# Designing a nanobody against an archaeal winged helix domain

The starting design is a 121-residue nanobody set against an ArnR1-like winged helix-turn-helix domain-containing protein from a Candidatus Bathyarchaeota archaeon. All structures and binding effects here come from computation rather than experiment.

Target sequence: MVDGLAGKRRGRIEIMMDILDRASKGMNKTDIGYGANLNLNMVNGYLPLLMKRGLIVRVDGETGDIFRITQKGRKVLKNYREIEKIT

Starting nanobody: QVQLQESGGGLVQAGGSLRLSCAASGTNFGSDQFGWYRQAPGKEREFVAAIVWDDATNYADSVKGRFTISRDNAKNTVYLQMNSLKPEDTAVYYCAVRHLSPGISPSRPYWGQGTQVTVSS

A model of the two together, with the target as the first chain:
């Protein structure tokens, strides 16, 4: 849910969680950017960070790389959503 | 040294099933990505399926719902269960492994020798 005031920007953590959400079924880099409203430079900055933390994994694909949320990533996303409910 | 040995290929009638095995050594099932690729005569080697350390998988569209990649870490073995086989699945099937490190590009693939699958009408 995006309940921000007009003009409010997403924080870094919120962007990371949006990416994790889009990667739940596995997506290529372009579709992640589109779905999370990020340009390619931002996606290229966040994906390595998320992979380094074990939240997303790269998988070989037919026409290119697929990025998919890991079990650890699902737990992090779930915990973020619970915290968001009480703040 | 990475070593991959495929087995389980053969001749099968259309609609039938085969299970391919890939015995792996020199690999790390806790971090490596395994995959199956195939190459028909006169064609480029093409992606079939992949599985990573978190057991996440991906499949080529042409095999989704018919093929299942899996692994048994205790036996250092990767499998490809192929159901509802079609003549167009006829190819040499190769097991492959890539070393993965978080936030770093995967290694180049290491290939097995391949196993022939022939699906007759």
């Amino acid at each position: 849910m995006v309940d921000g005031l007009a003009g409010k920007r997403r924080g870094r953590i919120e962007i990371m969680m949006d990416i994790l959400d889009r990667a739940s079924k596995g997506m290529n880099k372009t579709d992640i950017g589109y779905g999370a409203n990020l340009n390619l430079n931002m996606v290229n900055g966040y994906l390595p960070l998320l992979m380094k933390r074990g939240l997303i994994v790269r998988v070989d694909g037919e026409t290119g790389d697929i990025f998919r949320i890991t079990q650890k990533g699902r737990k992090v996303l779930k915990n973020y959503r619970e915290i968001e409910k009480i703040t | 040294q990475v070593q991959l040995q495929e087995s389980g290929g053969g001749l099968v009638q259309a609609g039938g099933s085969l299970r391919l095995s890939c015995a792996a050594s020199g690999t790390n099932f806790g971090s490596d990505q395994f995959g199956w690729y195939r190459q028909a005569p006169g064609k480029e080697r093409e992606f079939v399926a992949a599985i990573v350390w978190d057991d996440a998988t991906n499949y080529a569209d042409s095999v989704k719902g018919r093929f299942t990649i899996s692994r048994d870490n205790a036996k250092n073995t990767v499998y490809l269960q192929m159901n509802s086989l079609k003549p167009e699945d006829t190819a040499v099937y190769y097991c492959a492994v890539r070393h993965l490190s978080p936030g770093i590009s995967p290694s180049r693939p290491y290939w097995g020798q391949g196993t022939q699958v022939t699906v007759s009408s």

Numbering runs sequentially along each chain, and residues belong to the nanobody unless marked as the target's.

The nanobody sits mainly on the target's strands. Q33 in CDR1, Y37 in the framework and N58 in CDR2 hydrogen-bond to target D60, while R98 in CDR3 forms a salt bridge with it. Framework F47 covers target D60, G61 and E62, and CDR2 lies across target V57, V59, R68 and T70. This design is the first reference, meaning the best so far, against which each candidate is judged.

## A56E/N58V/R98N

What does A56E/N58V/R98N do to the starting design?

It scores far below the reference. The mutations replace A56, which rests against target R68, along with N58 and R98, which both bond to target D60. The candidate cannot be placed reliably, so its new contacts are unknown. Losing the R98 salt bridge is a plausible cause, though any of the mutations could contribute.

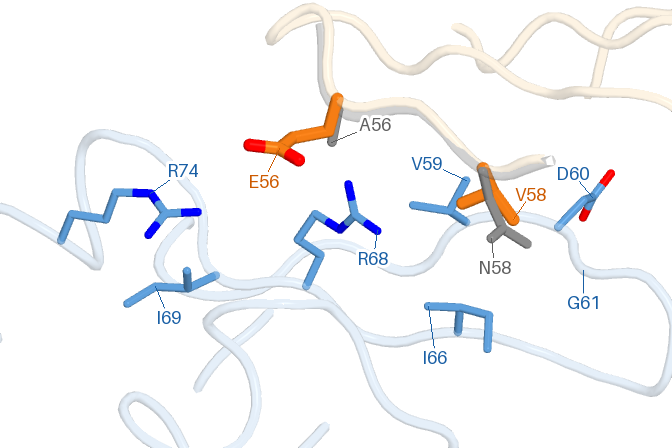
N58V and A56E, laid onto the earlier pose near target D60 and R68, with old side chains gray, new ones orange and target residues blue. These views use one predicted model apiece and draw its polar contacts as dashes; the description keeps to bonds found in a majority of the models.

## G103T/I104L

How does CDR3 respond to G103T/I104L?

The pair is predicted to boost binding and becomes the reference. G103 only grazes a target helix, and I104 has no lasting contact. Now the T103 backbone hydrogen-bonds to target R58, and L104 settles against target N44, L47, P48 and F67. P102 also gains target M51, although Q33 loses a hydrogen bond to target D60. Covering this largely hydrophobic patch probably helps, but neither mutation can be credited alone.

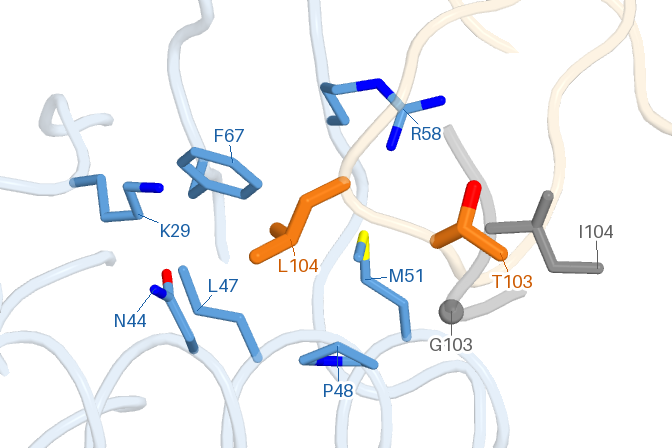
G103T and I104L near target L47, P48, R58 and F67, with the old binder laid onto the new pose.

## N58I/S101M

What comes of the more hydrophobic pair N58I/S101M?

The modelled interaction gets weaker. In CDR2, I58 trades asparagine's hydrogen bond to the target D60 backbone for packing against target V59 and I66. Position 101 in CDR3 stays marginal, brushing target M51 instead of R58. The added packing may not repay the lost bond.

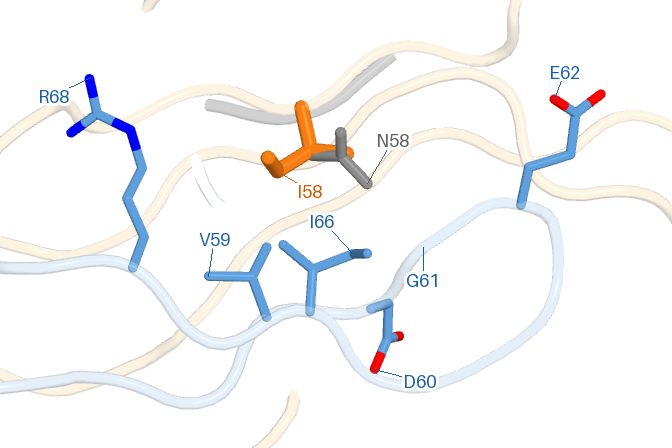
N58I beside target V59, D60 and I66.

## R98Q

What happens with R98Q alone?

Predicted affinity is far lower. Glutamine is shorter than arginine and neutral, so it cannot keep the salt bridge to target D60, and no dependable binding arrangement emerges. This single mutation suggests that R98 anchors the interface.

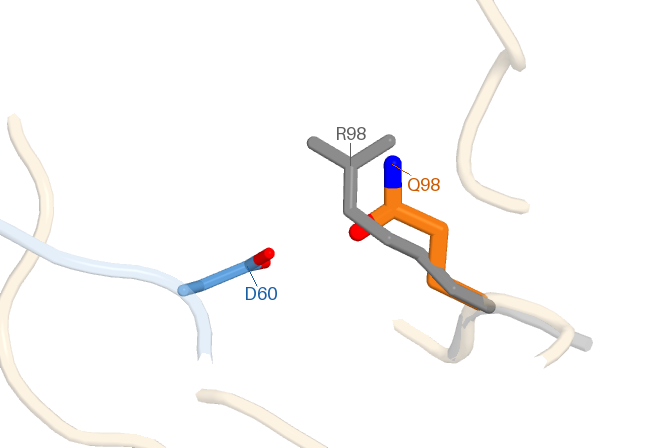
R98Q, laid onto the earlier pose beside target D60.

## V52F/T57D/T103F

Where does V52F/T57D/T103F stand?

It is far inferior by the score. In the reference, V52 fits against target V57 and V59, while the backbones of T57 and T103 bond to target R68 and R58, respectively. The phenylalanines might crowd these close approaches, but without a trustworthy structure the cause stays open.

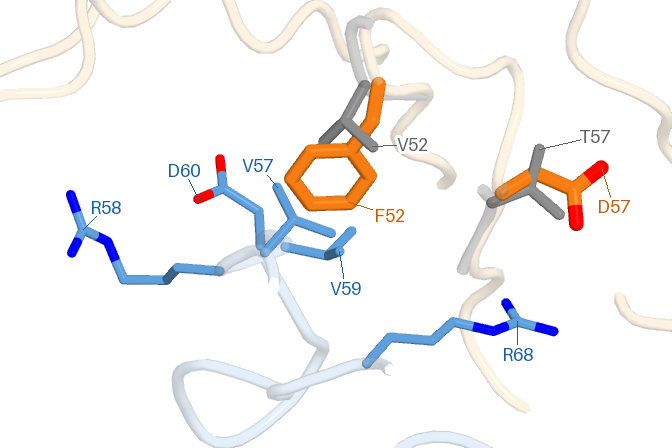
V52F and T57D, laid onto the earlier pose near target V57, V59 and R68.

## N28D/G30V/W53V

Does N28D/G30V/W53V shift the prediction?

The candidate scores about level with the reference, which stays. CDR1 positions 28 and 30 have no stable contact before or after, and V53 gives up tryptophan's packing against target V57 and T70. Elsewhere, R98 loses its packing with target D60, A60 meets target E62, and the S105 backbone bonds to target R58. These gains and losses may cancel.

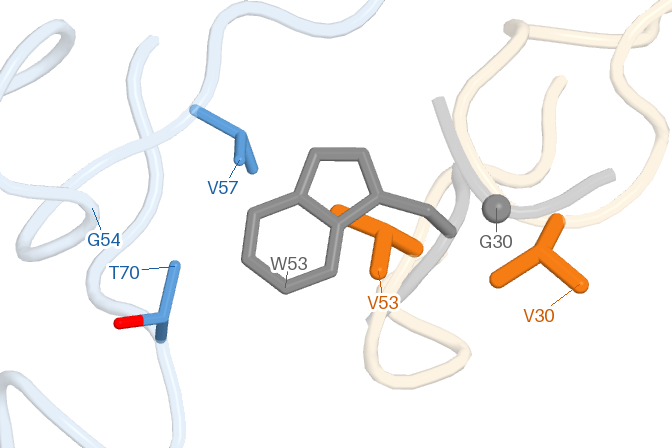
W53V and G30V with target G54, V57 and T70.

## P109R

What is the effect of P109R, late in CDR3?

The modelled interaction gets stronger, and the mutation is carried forward. Proline makes no sustained contact, whereas arginine reaches target D60 and forms a salt bridge. R98 adds a salt bridge to target D65 while losing its packing with target D60; L104 picks up target M51, and A60 target E62. A long, positive side chain appears well suited to this acidic stretch.

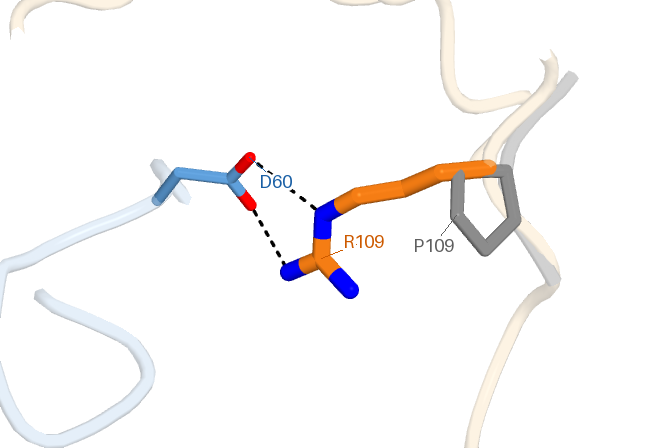
P109R beside target D60.

## L104I/R109K

How do the conservative swaps L104I/R109K fare?

They are predicted to diminish binding. K109 keeps the salt bridge to target D60, and I104 keeps leucine's contacts except for target M51. Isoleucine branches nearer the backbone and may fit the patch less well, or lysine may pair less effectively than arginine. This candidate cannot separate the two.

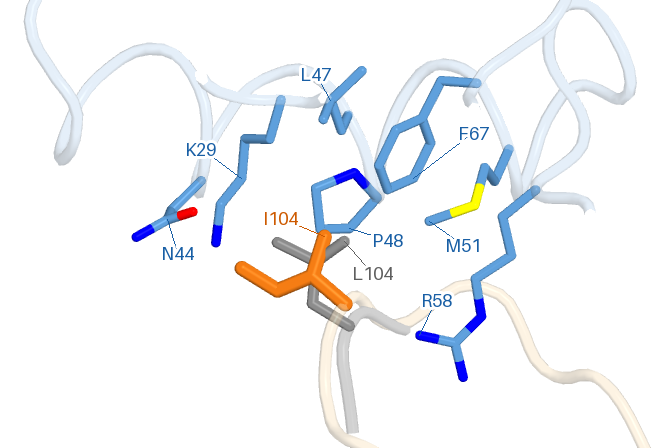
L104I among target N44, L47, P48, M51 and F67.

## L104P

And what about L104P?

This candidate scores below the reference. Proline loses all of leucine's packing against the target helix and target F67, and the backbone hydrogen bonds from positions 104 and 105 to target R58 disappear. Its ring restricts the backbone and leaves no amide hydrogen, which probably disturbs this part of CDR3.

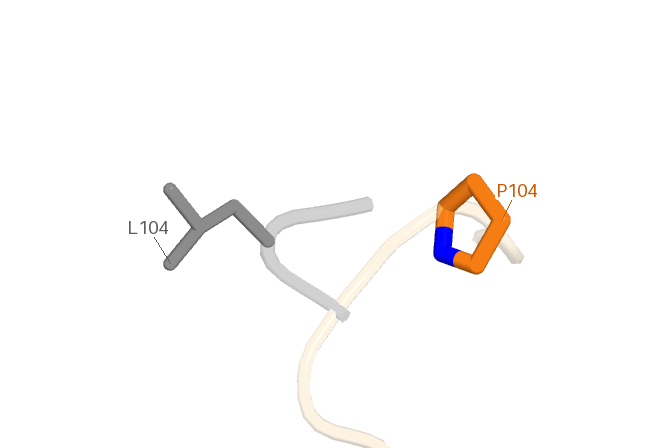
L104P, with the old binder laid onto the new pose and no target residue near enough to draw.

## V52P/N58L/L100M

What follows from combining V52P/N58L/L100M?

Predicted affinity is lower. P52 still touches target V57 and V59, and M100 makes fuller contact with target R58. L58 lies against target V59 and I66 but forfeits the bond to the target D60 backbone, and D54 loses its bond to the target Q71 backbone. As with N58I, exchanging a polar contact for packing may be costly, though the proline could also matter.

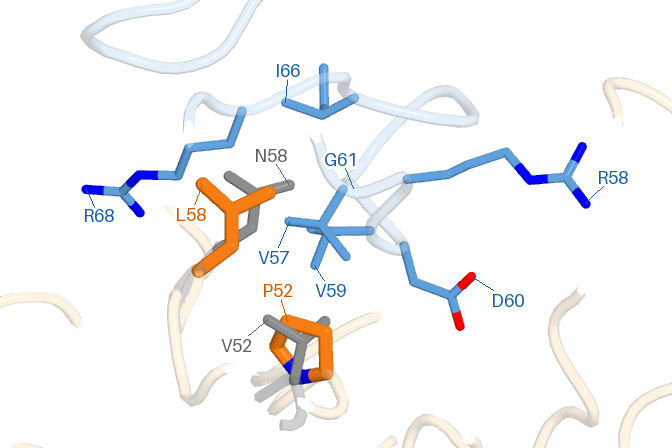
N58L and V52P near target V57, V59, D60 and I66.

## L100M

What does L100M do by itself?

The modelled interaction is essentially unchanged, and the mutation is not kept. Methionine leans on target R58, which leucine only skims, with no evident benefit. The previous candidate's decline therefore probably comes from its CDR2 mutations.

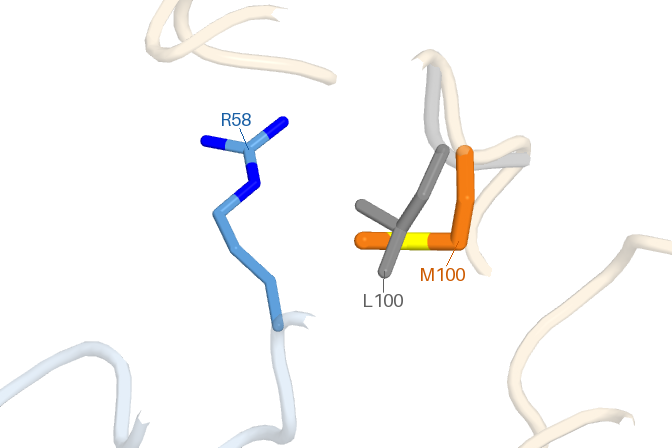
L100M beside target R58.

## W53K/A56I/S107G

How does W53K/A56I/S107G compare?

It is superior by the score and becomes the reference. Where alanine touches only target R68, I56 spans target V57, R68 and T70. K53 keeps target V57 but leaves T70, and G107 drops a faint contact with target R58. N58 gains packing with target V59 and a hydrogen bond to target R68, while D54 releases target T70 and Q71, and L104 loses target M51. Fuller coverage of the strands by isoleucine is a reasonable explanation, although that mutation is not tested alone.

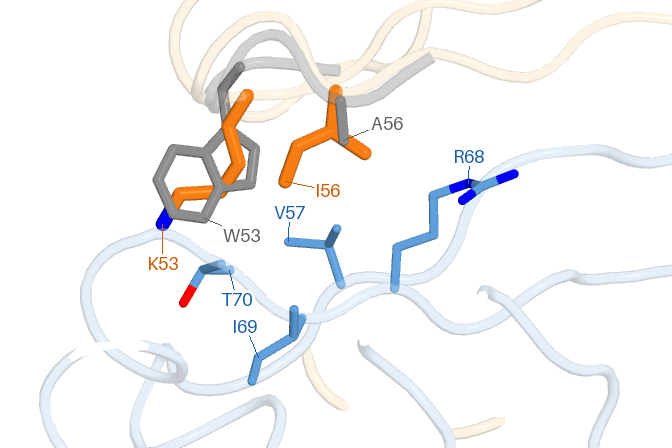
A56I and W53K with target V57, R68 and T70.

## R98H/P102Y/L104W

What happens when R98H/P102Y/L104W puts aromatic rings into CDR3?

The candidate is inferior by the score. H98 hardly reaches target D60, and arginine's salt bridges to target D60 and D65 are gone. Y102 retains proline's contacts with target M51 and K52. W104 extends to target K29 and bonds to the target N44 backbone, but loses its own backbone bond to target R58. The missing charge pairs may outweigh the wider packing.

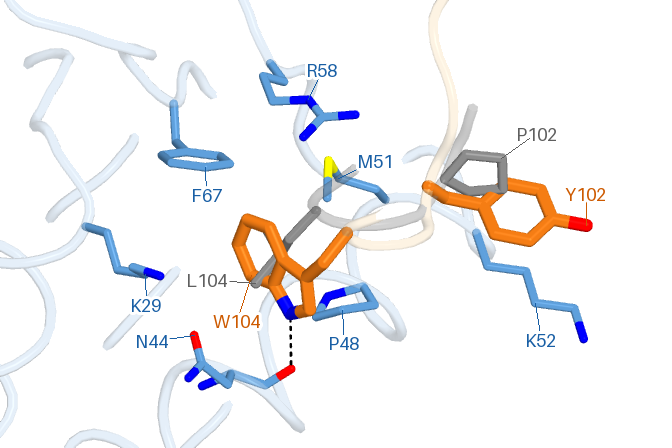
L104W and P102Y near target K29, N44, M51, K52 and F67.

## S105R

Does S105R make a difference?

Predicted affinity stays about the same, so the reference keeps serine. Both residues hydrogen-bond to target R58 through their backbone, which probably explains why the side chain matters little here.

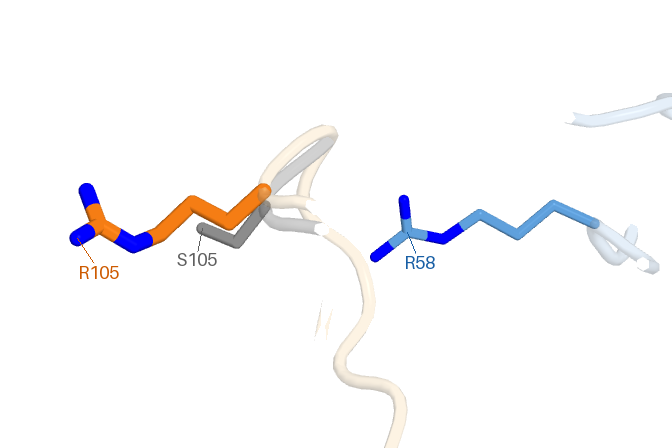
S105R beside target R58.

## D54L/R98Y

What is the result of D54L/R98Y?

The modelled interaction gets weaker. Neither D54 nor L54 holds a contact. Y98 lies against target D60 and D65 and hydrogen-bonds to the latter, but cannot form salt bridges. Among other shifts, Q33 exchanges a bond to target D60 for one to the target R58 backbone, and P102 leaves target M51. Neutral contacts seem a poor substitute for arginine's charge.

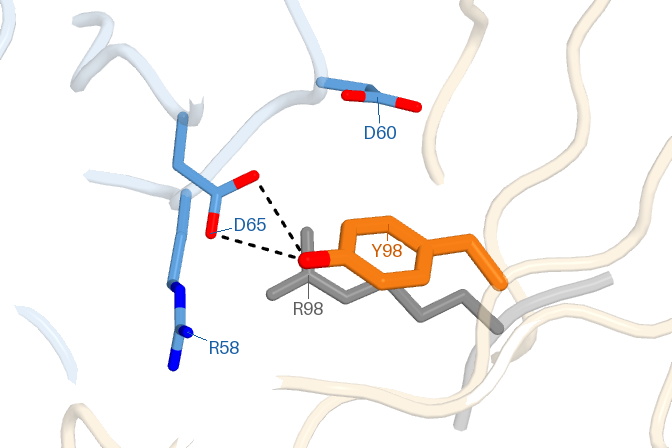
R98Y with target R58, D60 and D65.

## R98Q/P106W/R109N

Where does R98Q/P106W/R109N leave the design?

It is predicted to diminish binding greatly. The nanobody sits differently: Q98 hydrogen-bonds to target R58, W106 meets target M51 where proline grazed target R58, and N109 scarcely reaches target D60. The salt bridges from both arginines vanish, which likely unseats the binder, though the bulky tryptophan may contribute.

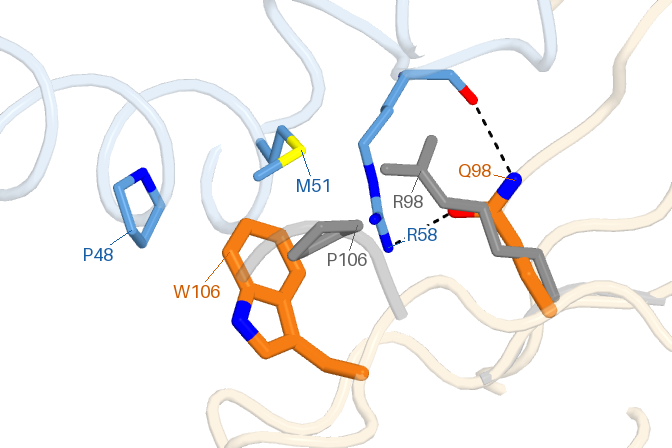
R98Q and P106W near target P48, M51 and R58, with the old binder laid onto the new pose.

## G103T/I104L, P109R and W53K/A56I/S107G together

The best design overall carries W53K/A56I/G103T/I104L/S107G/P109R. It scores far above the start, and its interface is modelled with confidence.

Final nanobody: QVQLQESGGGLVQAGGSLRLSCAASGTNFGSDQFGWYRQAPGKEREFVAAIVKDDITNYADSVKGRFTISRDNAKNTVYLQMNSLKPEDTAVYYCAVRHLSPTLSPGRRYWGQGTQVTVSS

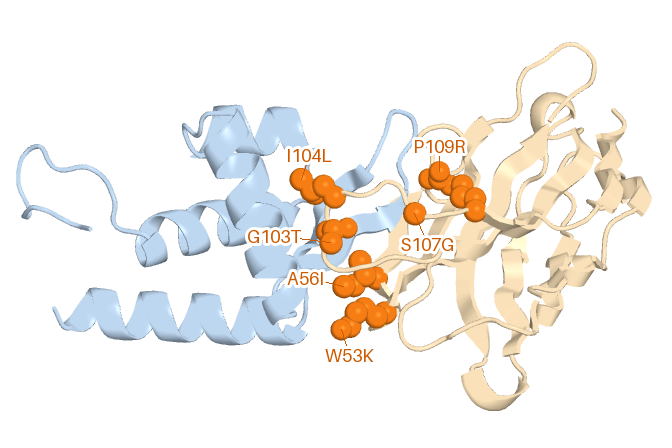
The whole final complex, with the target pale blue, the binder pale orange and side chains that differ from the start as orange spheres.

What does this target want from a binder?

The predictions favor long, positive side chains facing target D60 and D65, supplied by R98 and R109. Around target D60, they also retain hydrogen bonds from Q33, Y37 and N58, and aromatic cover from F47. On the target's helix and F67, they favor leucine at 104, in a loop whose backbone at 103 to 105 bonds to target R58. Across the strands, the preferred design uses moderately sized hydrophobic residues, V52 and I56.

The predictions argue most clearly against replacing R98, since every candidate that does so scores lower, and against proline at 104. Hydrophobic residues at 58 and phenylalanine or proline at 52 also look unfavorable, although that evidence comes only from combined mutations.